An antibody Fv against a muconolactone isomerase domain-containing protein

The target is a muconolactone isomerase domain-containing protein from Flammeovirga, and its sequence here may cover just one domain: MKFIVEIILPEVLDQELIDLLPSQYQEIGEMMNEGIISSFMLSDNAQRAWITIDATSEEEVDNILAAFKLYDFVDMKIMELSIAEMASPTVPTFSLN

The site is largely acidic and spans helix, loop and strand. The binder is an antibody Fv with this starting sequence: VH: EVQLQQSGAELVRPGALVKLSCKASGFTRSPRSFHWVKQRPEQGLEWIGWIIPKTGKTIYDPRFRGKASITADTSSNTAYLQLSSLTSEDAAVYYCATRVGGRRFLLEYWGQGTTLTVSA VL: DIQMTQSPSSLFASLGGKVTITCKASQDIDDLLAWFQHKPGKGPRLLIHYADRLEPGIPSRFSGSGSGRDYSFSISNLEPEDIATYYCLQRYNLPTFGGGTKLEIK

In silico complex, binder last:
């Protein structure tokens, strides 16, 4: 199953939270490389982010999110998706090697 | 089962200092945060602040800065609320609450409350 | 600071009836609103989070709705154990409670 997670950052970020952002971004990237997180989107004002997670239950999603450095400082809305499709550009294999 | 056990009622003098406790037991995962809430009969519920035991991070409502100090002991799953320079306005029931899981921060579990009386 | 205006401050209702309590936020709180039940001598009990999602084990006769700044909480088929004070809580920012609604049943 696929879930979407809307992450809502506090309206006012103190310096401690701001200092966590680079390592949180790196952690998300690592989870994407591992296939745990399938997409990551951030709003222009950086107050909202969306991630998609492949998991078997909402409880599993929450357990994955509990590892986030920002977990205790942000709110997260979890929703199960019945349909999640992404447009993918065609990449000719002969042009790449 | 899951419980937040708070320390017993306190009777203190104006200007004194008191330290209230809240012990979590029966949780399969240690609480992620502890919150303290004040209740006066005519005033309803007021959020005081919270602590993340793992890091010691605290955040307070501005009205309680300088009045309240929240600490925690992760080895015993216990949080503490210290109130200083007590006045009659501090006489209230104080609740602890915690979050251990679910999708997000909420005051999922509550203690029974500790009554604080400030006598002249 | 986000102010929560909860109405009414008190209610009287009949067994089996329905009541509705409202909370209005001083700004948009993006459905980050919870409802609690508080009985004397006990800690508050979380009933609803995200404005309309019931906590596990809470009867379906409790419901919540609303968005933006305007939120409602209802109890249908009132039972004697519903005698309590009810509070909303916003958690978009530093948490603030509504003023509470004392429910009494005739």
């Amino acid at each position: 199953m696929k879930f979407i997670v809307e992450i809502i950052l506090p309206e006012v970020l103190d310096q401690e939270l701001i200092d966590l952002l680079p390592s949180q971004y790196q952690e998300i990237g690592e989870m994407m490389n591992e296939g745990i997180i399938s997409s990551f989107m951030l709003s222009d004002n950086a107050q909202r982010a969306w991630i998609t997670i492949d998991a078997t239950s909402e409880e599993e999603v929450d357990n994955i999110l509990a590892a986030f450095k920002l977990y205790d400082f942000v709110d997260m809305k979890i929703m199960e998706l019945s349909i999640a499709e992404m447009a993918s550009p065609t990449v000719p294999t002969f042009s790449l090697n | 089962e899951v419980q937040l056990q708070q320390s017993g009622a306190e009777l203190v003098r104006p200007g004194a200092l008191v330290k209230l406790s809240c012990k979590a037991s029966g949780f399969t995962r240690s609480p992620r945060s502890f919150h303290w809430v004040k209740q006066r009969p005519e005033q309803g519920l007021e959020w005081i602040g919270w602590i993340i035991p793992k890091t010691g991070k605290t955040i307070y409502d501005p009205r309680f800065r300088g009045k309240a100090s929240i600490t925690a002991d992760t080895s015993s799953n216990t949080a503490y609320l210290q109130l200083s320079s007590l006045t009659s306005e501090d006489a209230a029931v104080y609740y602890c609450a915690t979050r251990v899981g679910g999708r997000r921060f909420l005051l999922e579990y509550w203690g029974q409350g500790t009554t604080l009386t400030v006598s002249a | 600071d986000i102010q929560m205006t909860q109405s009414p401050s008190s209610l009287f209702a009949s067994l089996g009836g329905k009541v509705t309590i409202t909370c209005k936020a001083s700004q948009d709180i993006d459905d980050l609103l919870a409802w609690f039940q508080h009985k004397p001598g006990k800690g508050p009990r979380l009933l609803i989070h995200y404005a309309d999602r019931l906590e596990p084990g809470i009867p379906s006769r409790f419901s919540g709705s609303g968005s933006g700044r305007d939120y409602s909480f209802s109890i249908s088929n009132l039972e004697p154990e519903d005698i309590a004070t009810y509070y909303c809580l916003q958690r978009y920012n530093l948490p603030t409670f509504g003023g509470g609604t004392k429910l009494e049943i005739k």

Heavy- and light-chain residues carry the prefixes H: and L:, and target residues carry none. Numbering is sequential along each chain and follows no antibody scheme. Every structure and binding outcome here is computed, and none is measured.

At the start, H:R32 and H:R99 form salt bridges with D72 in a target loop, while CDR-H3 and the light chain meet the strand from D75 to I78. Each step applies substitutions to the best design so far, the incumbent, and is judged against it.

Step 1. One would expect the L:Y50N variant to bind about as tightly as the starting design. The CDR-L2 tyrosine lies against K77 and hydrogen-bonds to the M76 backbone, whereas asparagine only grazes K77. H:R29 also loses its hydrogen bond to N63. These contacts seem dispensable here, and the starting design remains the incumbent.

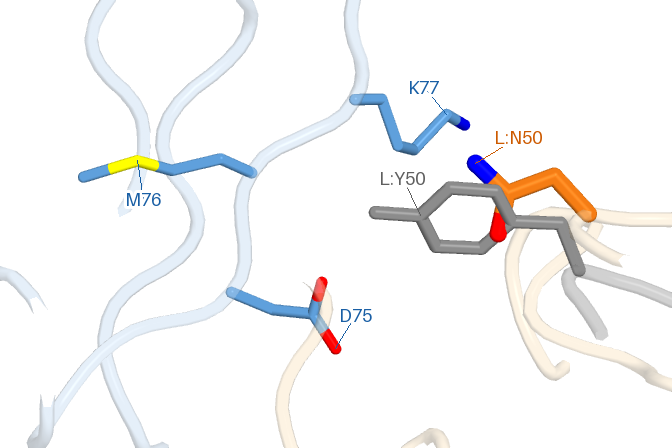
L:Y50N beside D75, M76 and K77, with the old side chain gray, the new one orange and target residues blue. Throughout, dashed lines are the polar contacts of just the one model drawn; the discussion ignores those that don't recur across predictions.

Step 2. Incorporating H:R32K and H:W50I is predicted to reduce affinity. In the incumbent, H:R32 of CDR-H1 pairs with D72, rests on Y71 and hydrogen-bonds to the A66 backbone, while H:W50 of CDR-H2 covers D72. The variant cannot be placed reliably and is dropped. Lysine lacks arginine's flat, multiply bonding head, but the lost tryptophan could equally be responsible.

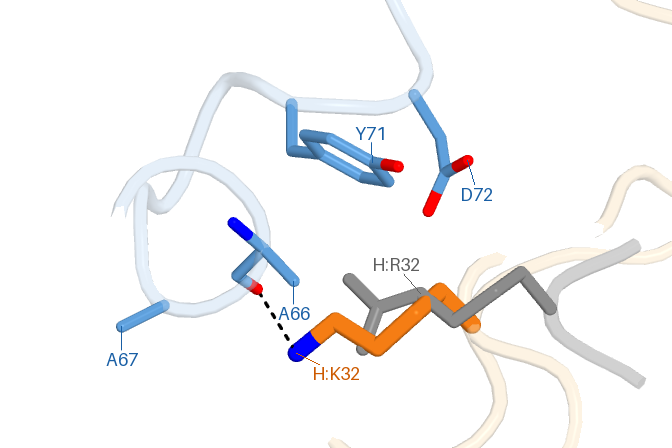
H:R32K with A66, Y71 and D72.

Step 3. In the model, L:N93R appears to compromise binding. This CDR-L3 asparagine has no persistent contact with the target, and the variant's position is uncertain, so contacts do not explain the result. The incumbent stays. Added positive charge is evidently no guarantee of a gain at an acidic site.

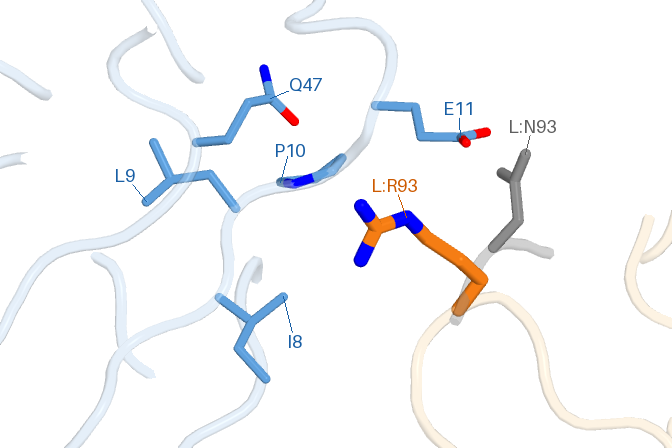
L:N93R near I8, P10 and E11.

Step 4. One would expect the variant with H:R32K and L:D30W to bind more weakly than the incumbent. L:D30 in CDR-L1 forms salt bridges with R48 and K77, which tryptophan cannot reproduce, and lysine again replaces an arginine partner of D72. No dependable complex emerges, either substitution could be at fault, and neither is kept.

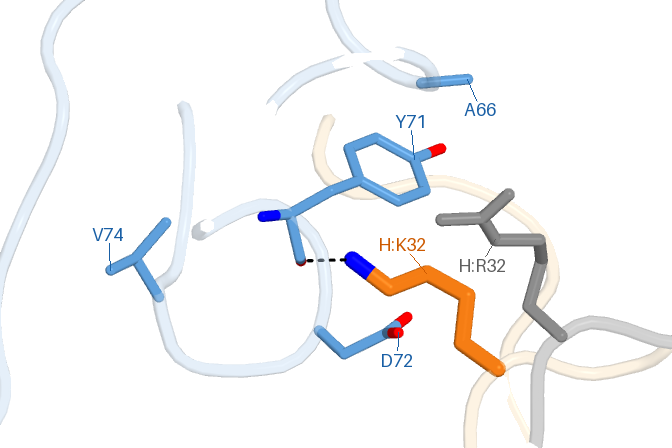
H:R32K with A66, Y71, D72 and V74.

Step 5. Incorporating H:R103F and L:R91Y is predicted to boost affinity greatly. In CDR-H3, the arginine leaning on I78 gives way to a phenylalanine lying against D75 and K77. In CDR-L3, tyrosine surrenders the salt bridge with D75 and finds no lasting contact. Elsewhere, H:R99 gains a hydrogen bond to the Y71 backbone and H:R104 gains contact with D72, while H:G102 loses its bond to Y71. A neutral ring plausibly suits the surroundings of K77 better than a cation, though this step cannot apportion the credit. Both substitutions carry forward.

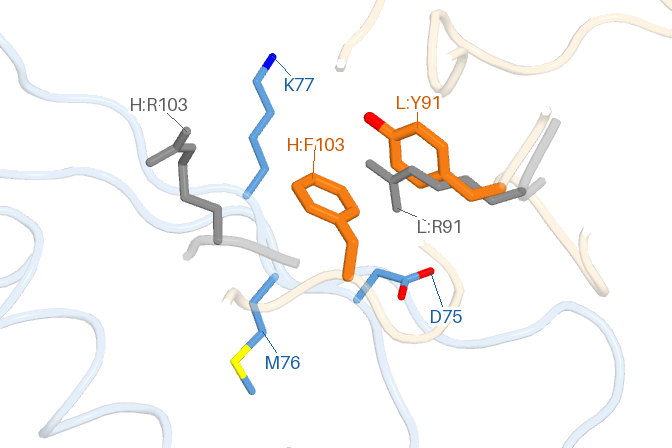
H:R103F and L:R91Y beside D75, M76 and K77, with the old binder laid onto the new pose.

Step 6. As modelled, H:T55D with H:F103R appears to compromise binding. The CDR-H2 threonine only brushes E16, and aspartate sets a like charge beside it. The restored arginine skims D75 and M76 in place of the ring's contact with D75 and K77, and H:R32 and H:R99 lose their bonds to the target backbone. Repulsion and poorer packing may both contribute, and the incumbent stands.

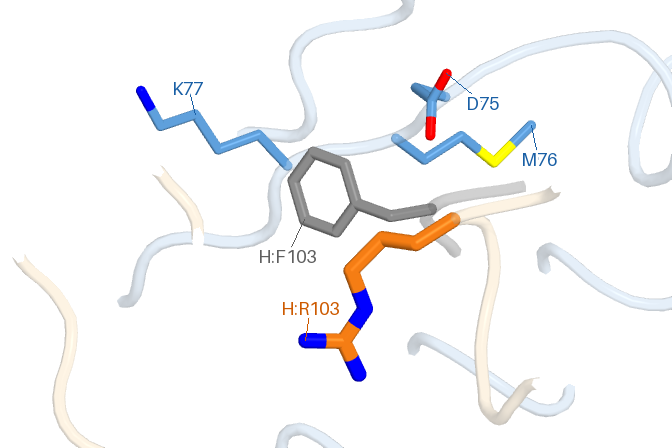
H:F103R beside D75, M76 and K77.

Step 7. One would expect the variant with H:G101R, H:G102N and H:R104M to bind far more weakly. These CDR-H3 glycines use their backbones to hydrogen-bond with Y71 and M76, respectively. H:R104 stretches along D72 to D75, bonding to the F73 backbone and forming a salt bridge with D75. The variant has no trustworthy placement and is discarded. Methionine cannot supply that bridge, and replacing the glycines may distort the loop.

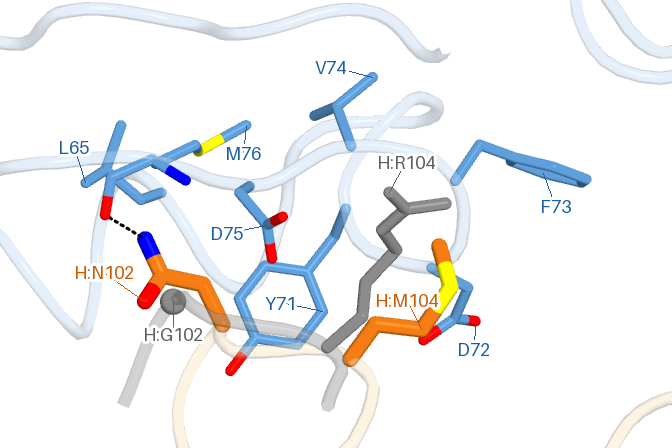
H:R104M and H:G102N with L65 and the stretch from Y71 to M76.

Step 8. Incorporating H:G101I and H:F103Q is predicted to reduce affinity sharply. Branched isoleucine may restrict the backbone that bonds to Y71, while glutamine removes the aromatic face laid against D75 and K77. Both explanations are tentative, since the new complex is poorly defined. The incumbent is unchanged.

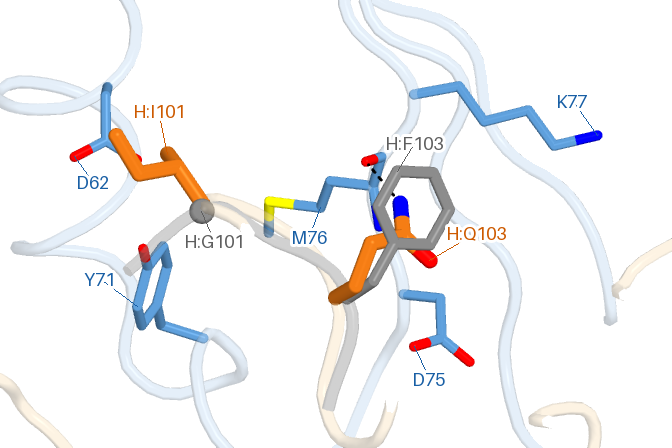
H:F103Q and H:G101I with D62, Y71, D75 and K77.

Step 9. In the prediction, the combination of H:I52L, L:Y50N and L:Y92F appears to boost binding. Leucine preserves the CDR-H2 contact with D72, and asparagine gives up the tyrosine's hydrogen bond and close contact with K77. In CDR-L3, phenylalanine rests on E11 where tyrosine hydrogen-bonds to it. K77 now gains a salt bridge and backbone hydrogen bond from L:D30, and contact with L:L32, although H:R104 loses its bond to F73. Better engagement of K77 may explain the gain, but no substitution is isolated. All three enter the incumbent.

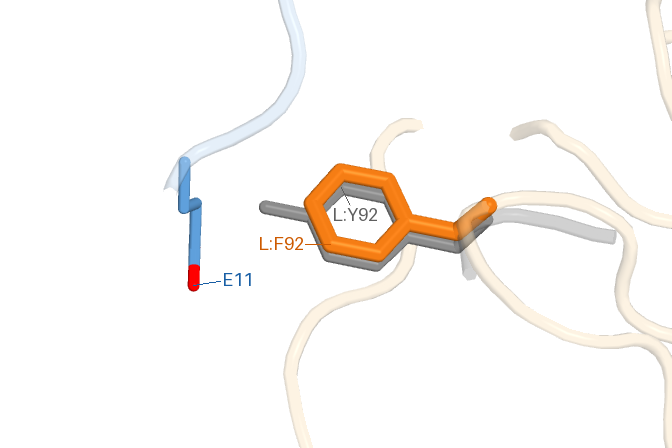
L:Y92F beside E11.

Step 10. One would expect the variant with H:V100N and L:L32M to bind more tightly. The valine's backbone bond to Y71 disappears, and asparagine makes no regular contact from this CDR-H3 position. In CDR-L1, methionine touches both D75 and K77 where leucine meets only K77. Its longer, flexible chain may fit the strand better, though the effects are not separated. The pair is adopted.

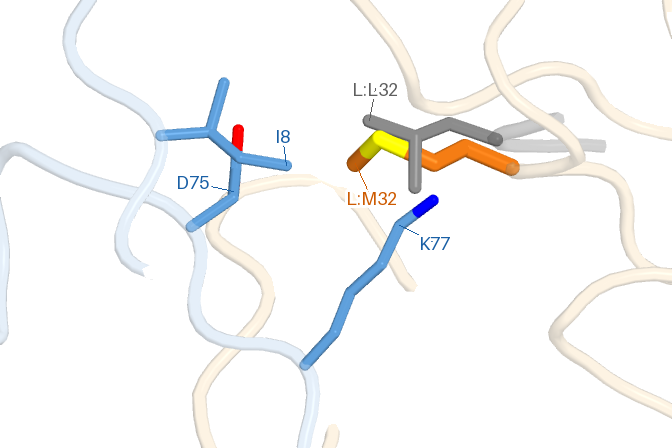
L:L32M with I8, D75 and K77.

Step 11. Incorporating H:R99A, H:F103R and L:F92Y is predicted to reduce affinity greatly. Alanine abolishes the CDR-H3 arginine's salt bridge with D72 and its packing and hydrogen bond at Y71. H:R103 only grazes the target where the ring covers M76 and K77, and H:K57 loses its bridge to E16. Either aromatic residue at L:92 merely brushes D75, so the heavy-chain substitutions are the likelier causes. None is kept.

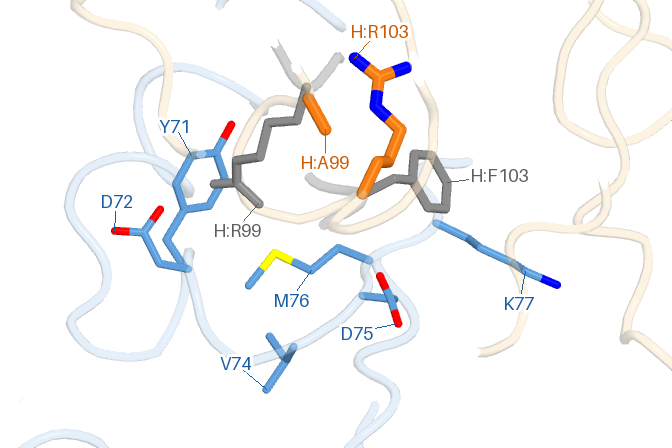
H:F103R and H:R99A with Y71, D72, M76 and K77.

Step 12. As computed, H:G102K with L:N50W appears to compromise binding. Lysine keeps the backbone bond to M76, loses that to Y71 and adds salt bridges with E58 and D62, while tryptophan spreads over K77 and I78. However, L:R53 loses its own bridge to E58, and H:R32 its bond to A66. The new contacts seem to come at the expense of established ones, and the incumbent holds.

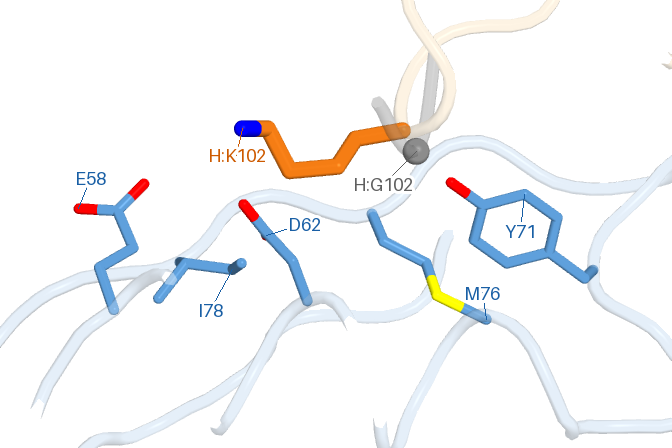
H:G102K with E58, D62, M76 and I78.

Step 13. One would expect the H:F103R variant to bind far more weakly than the incumbent. Close packing against M76 and K77 dwindles to glancing contact with D75 and M76. H:R99 also loses its bond to the Y71 backbone, and H:R104 its packing against D75. Made alone, this substitution isolates the value of the phenylalanine, which probably both covers the strand and steadies neighboring residues. The ring stays.

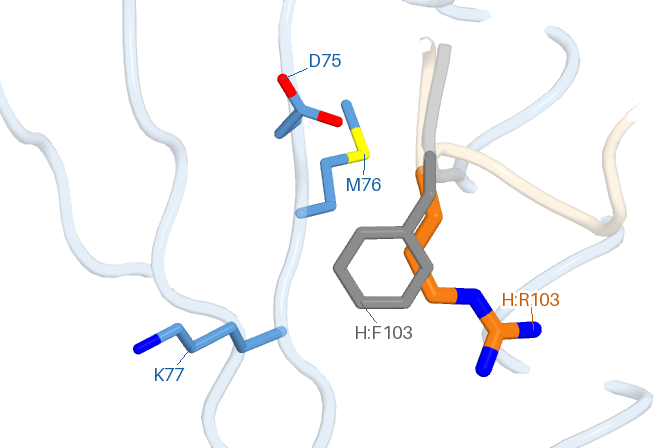
H:F103R against D75, M76 and K77.

Step 14. Incorporating H:N100R is predicted to boost affinity. Neither residue touches the target consistently, so direct contacts offer no explanation, although H:R104 regains its hydrogen bond to the F73 backbone. Arginine may influence the shape of CDR-H3 or attract the acidic surface from a distance. The variant becomes the incumbent.

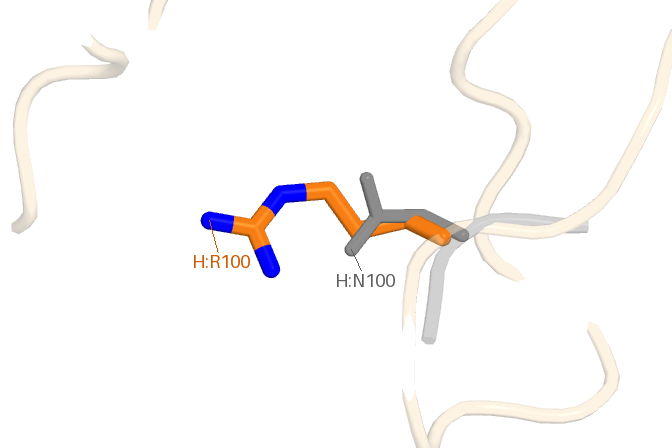
H:N100R, with no target residue close enough to be drawn.

Step 15. In the model, the combination of H:L52Y, L:R53Q and L:Y91K appears to compromise binding severely. Glutamine removes the CDR-L2 charge that pairs with E58, from a residue that also bonds to the I78 backbone. Tyrosine may crowd D72, against which the leucine fits, and lysine replaces a ring only marginally in touch with D75. Without a reliable pose the causes remain unresolved, and the variant is set aside.

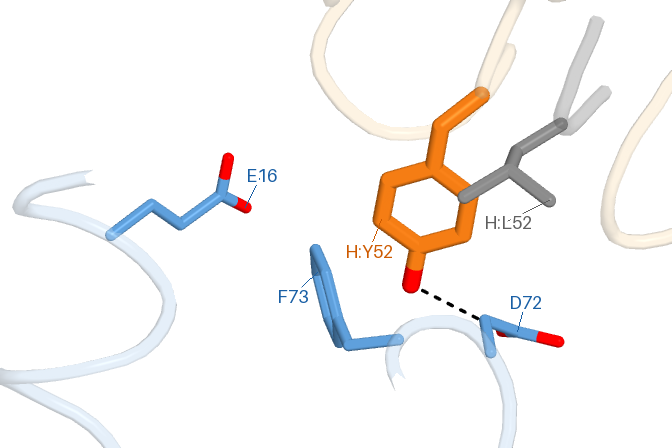
H:L52Y with E16, D72 and F73.

Step 16. One would expect the variant with H:R32P, H:T55D and H:R99A to bind much more weakly. Both arginines engage Y71 and D72, whereas proline and alanine hold no contact. Aspartate again brings negative charge near E16, and H:G101 and H:R104 lose their bonds to Y71 and F73. The grip on the target loop seems largely undone, and the incumbent remains.

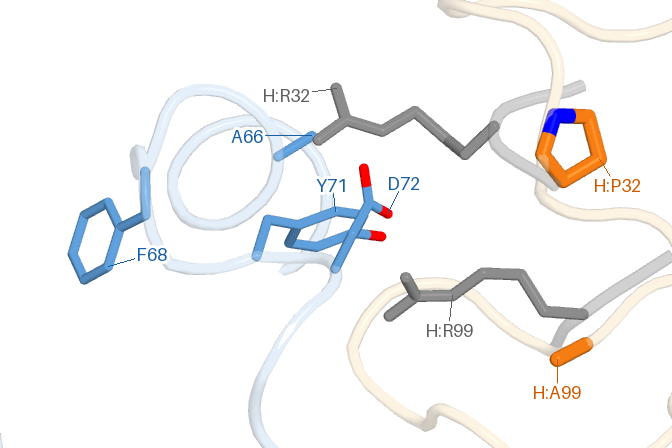
H:R32P and H:R99A with A66, F68, Y71 and D72.

Step 17. Incorporating H:G102M is predicted to reduce affinity. Methionine nestles among L65, Y71, M76 and I78 and retains the backbone pairing with M76. Yet the glycine's backbone bond to D62 disappears, as does the bond from L:R53 to I78. As with lysine at this position, making room for a side chain may disturb nearby polar contacts. Glycine is retained.

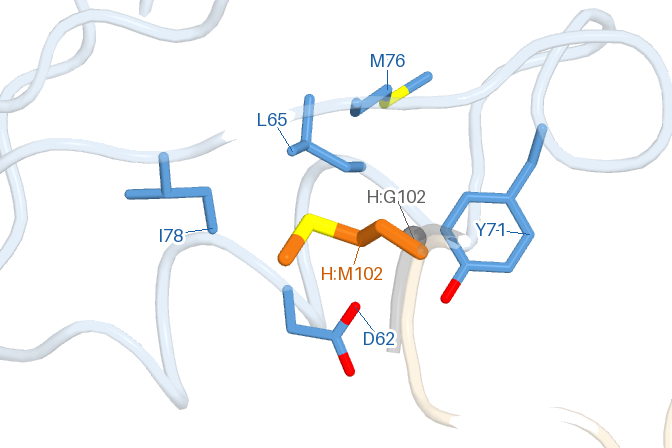
H:G102M with D62, L65, Y71, M76 and I78.

Step 18. As modelled, H:G101R with L:D30L appears to compromise binding. Arginine reaches D62 and N63 on the helix but forfeits the glycine's bond to Y71, and H:R32, H:R99 and H:R104 all lose bonds to the target backbone. Leucine touches R48 and keeps the backbone bond to K77, but can form a salt bridge with neither. Either set of losses could outweigh the new contacts, and the pair is dropped.

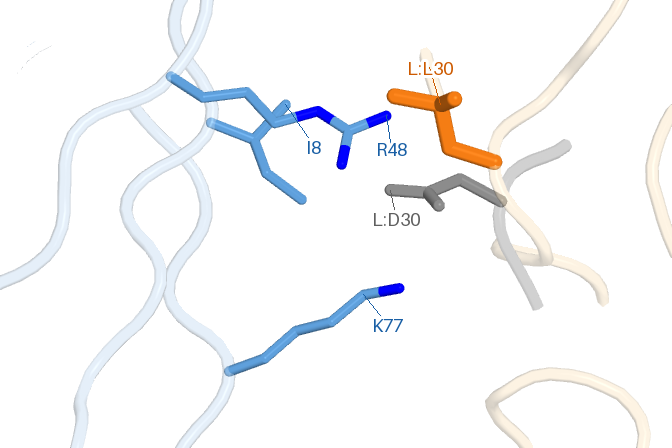
L:D30L with I8, R48 and K77.

The best design is the incumbent from step 14, which has a confidently modelled interface and is predicted to bind far better than the start. It carries H:I52L, H:V100R, H:R103F, L:L32M, L:Y50N, L:R91Y and L:Y92F.

Its sequence is: VH: EVQLQQSGAELVRPGALVKLSCKASGFTRSPRSFHWVKQRPEQGLEWIGWILPKTGKTIYDPRFRGKASITADTSSNTAYLQLSSLTSEDAAVYYCATRRGGFRFLLEYWGQGTTLTVSA VL: DIQMTQSPSSLFASLGGKVTITCKASQDIDDMLAWFQHKPGKGPRLLIHNADRLEPGIPSRFSGSGSGRDYSFSISNLEPEDIATYYCLQYFNLPTFGGGTKLEIK

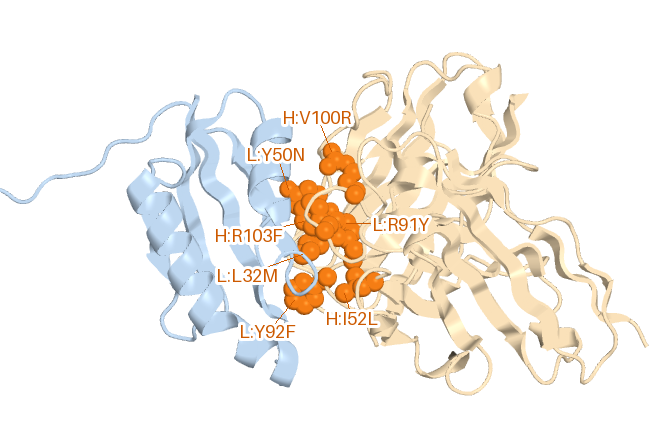
The final complex, with the target pale blue, the binder pale orange and side chains that differ from the start as orange spheres.

The predictions favor a binder that holds the stretch from Y71 to D75 with arginines: H:R32 and H:R99 at D72, and H:R104 at D75. Each combines charge pairing, packing and a hydrogen bond to the target backbone, though none is replaced alone. The clearest single preference is for phenylalanine over arginine at H:103, against M76 and K77. Glycine is favored at H:102, and probably at H:101, where the backbone does the bonding.

Around this core, the favored design matches local charge, with L:D30 at R48 and K77, L:R53 at E58, and H:K57 at D14 and E16. Medium-sized nonpolar side chains at H:52 and L:32 supply packing, and arginine is preferred to asparagine at H:100 despite having no steady contact. The predictions discourage removing the central arginines, filling the glycine positions and, less certainly, placing an acid beside E16. Extra contacts and positive charge tend not to pay when they cost existing hydrogen bonds to the target backbone.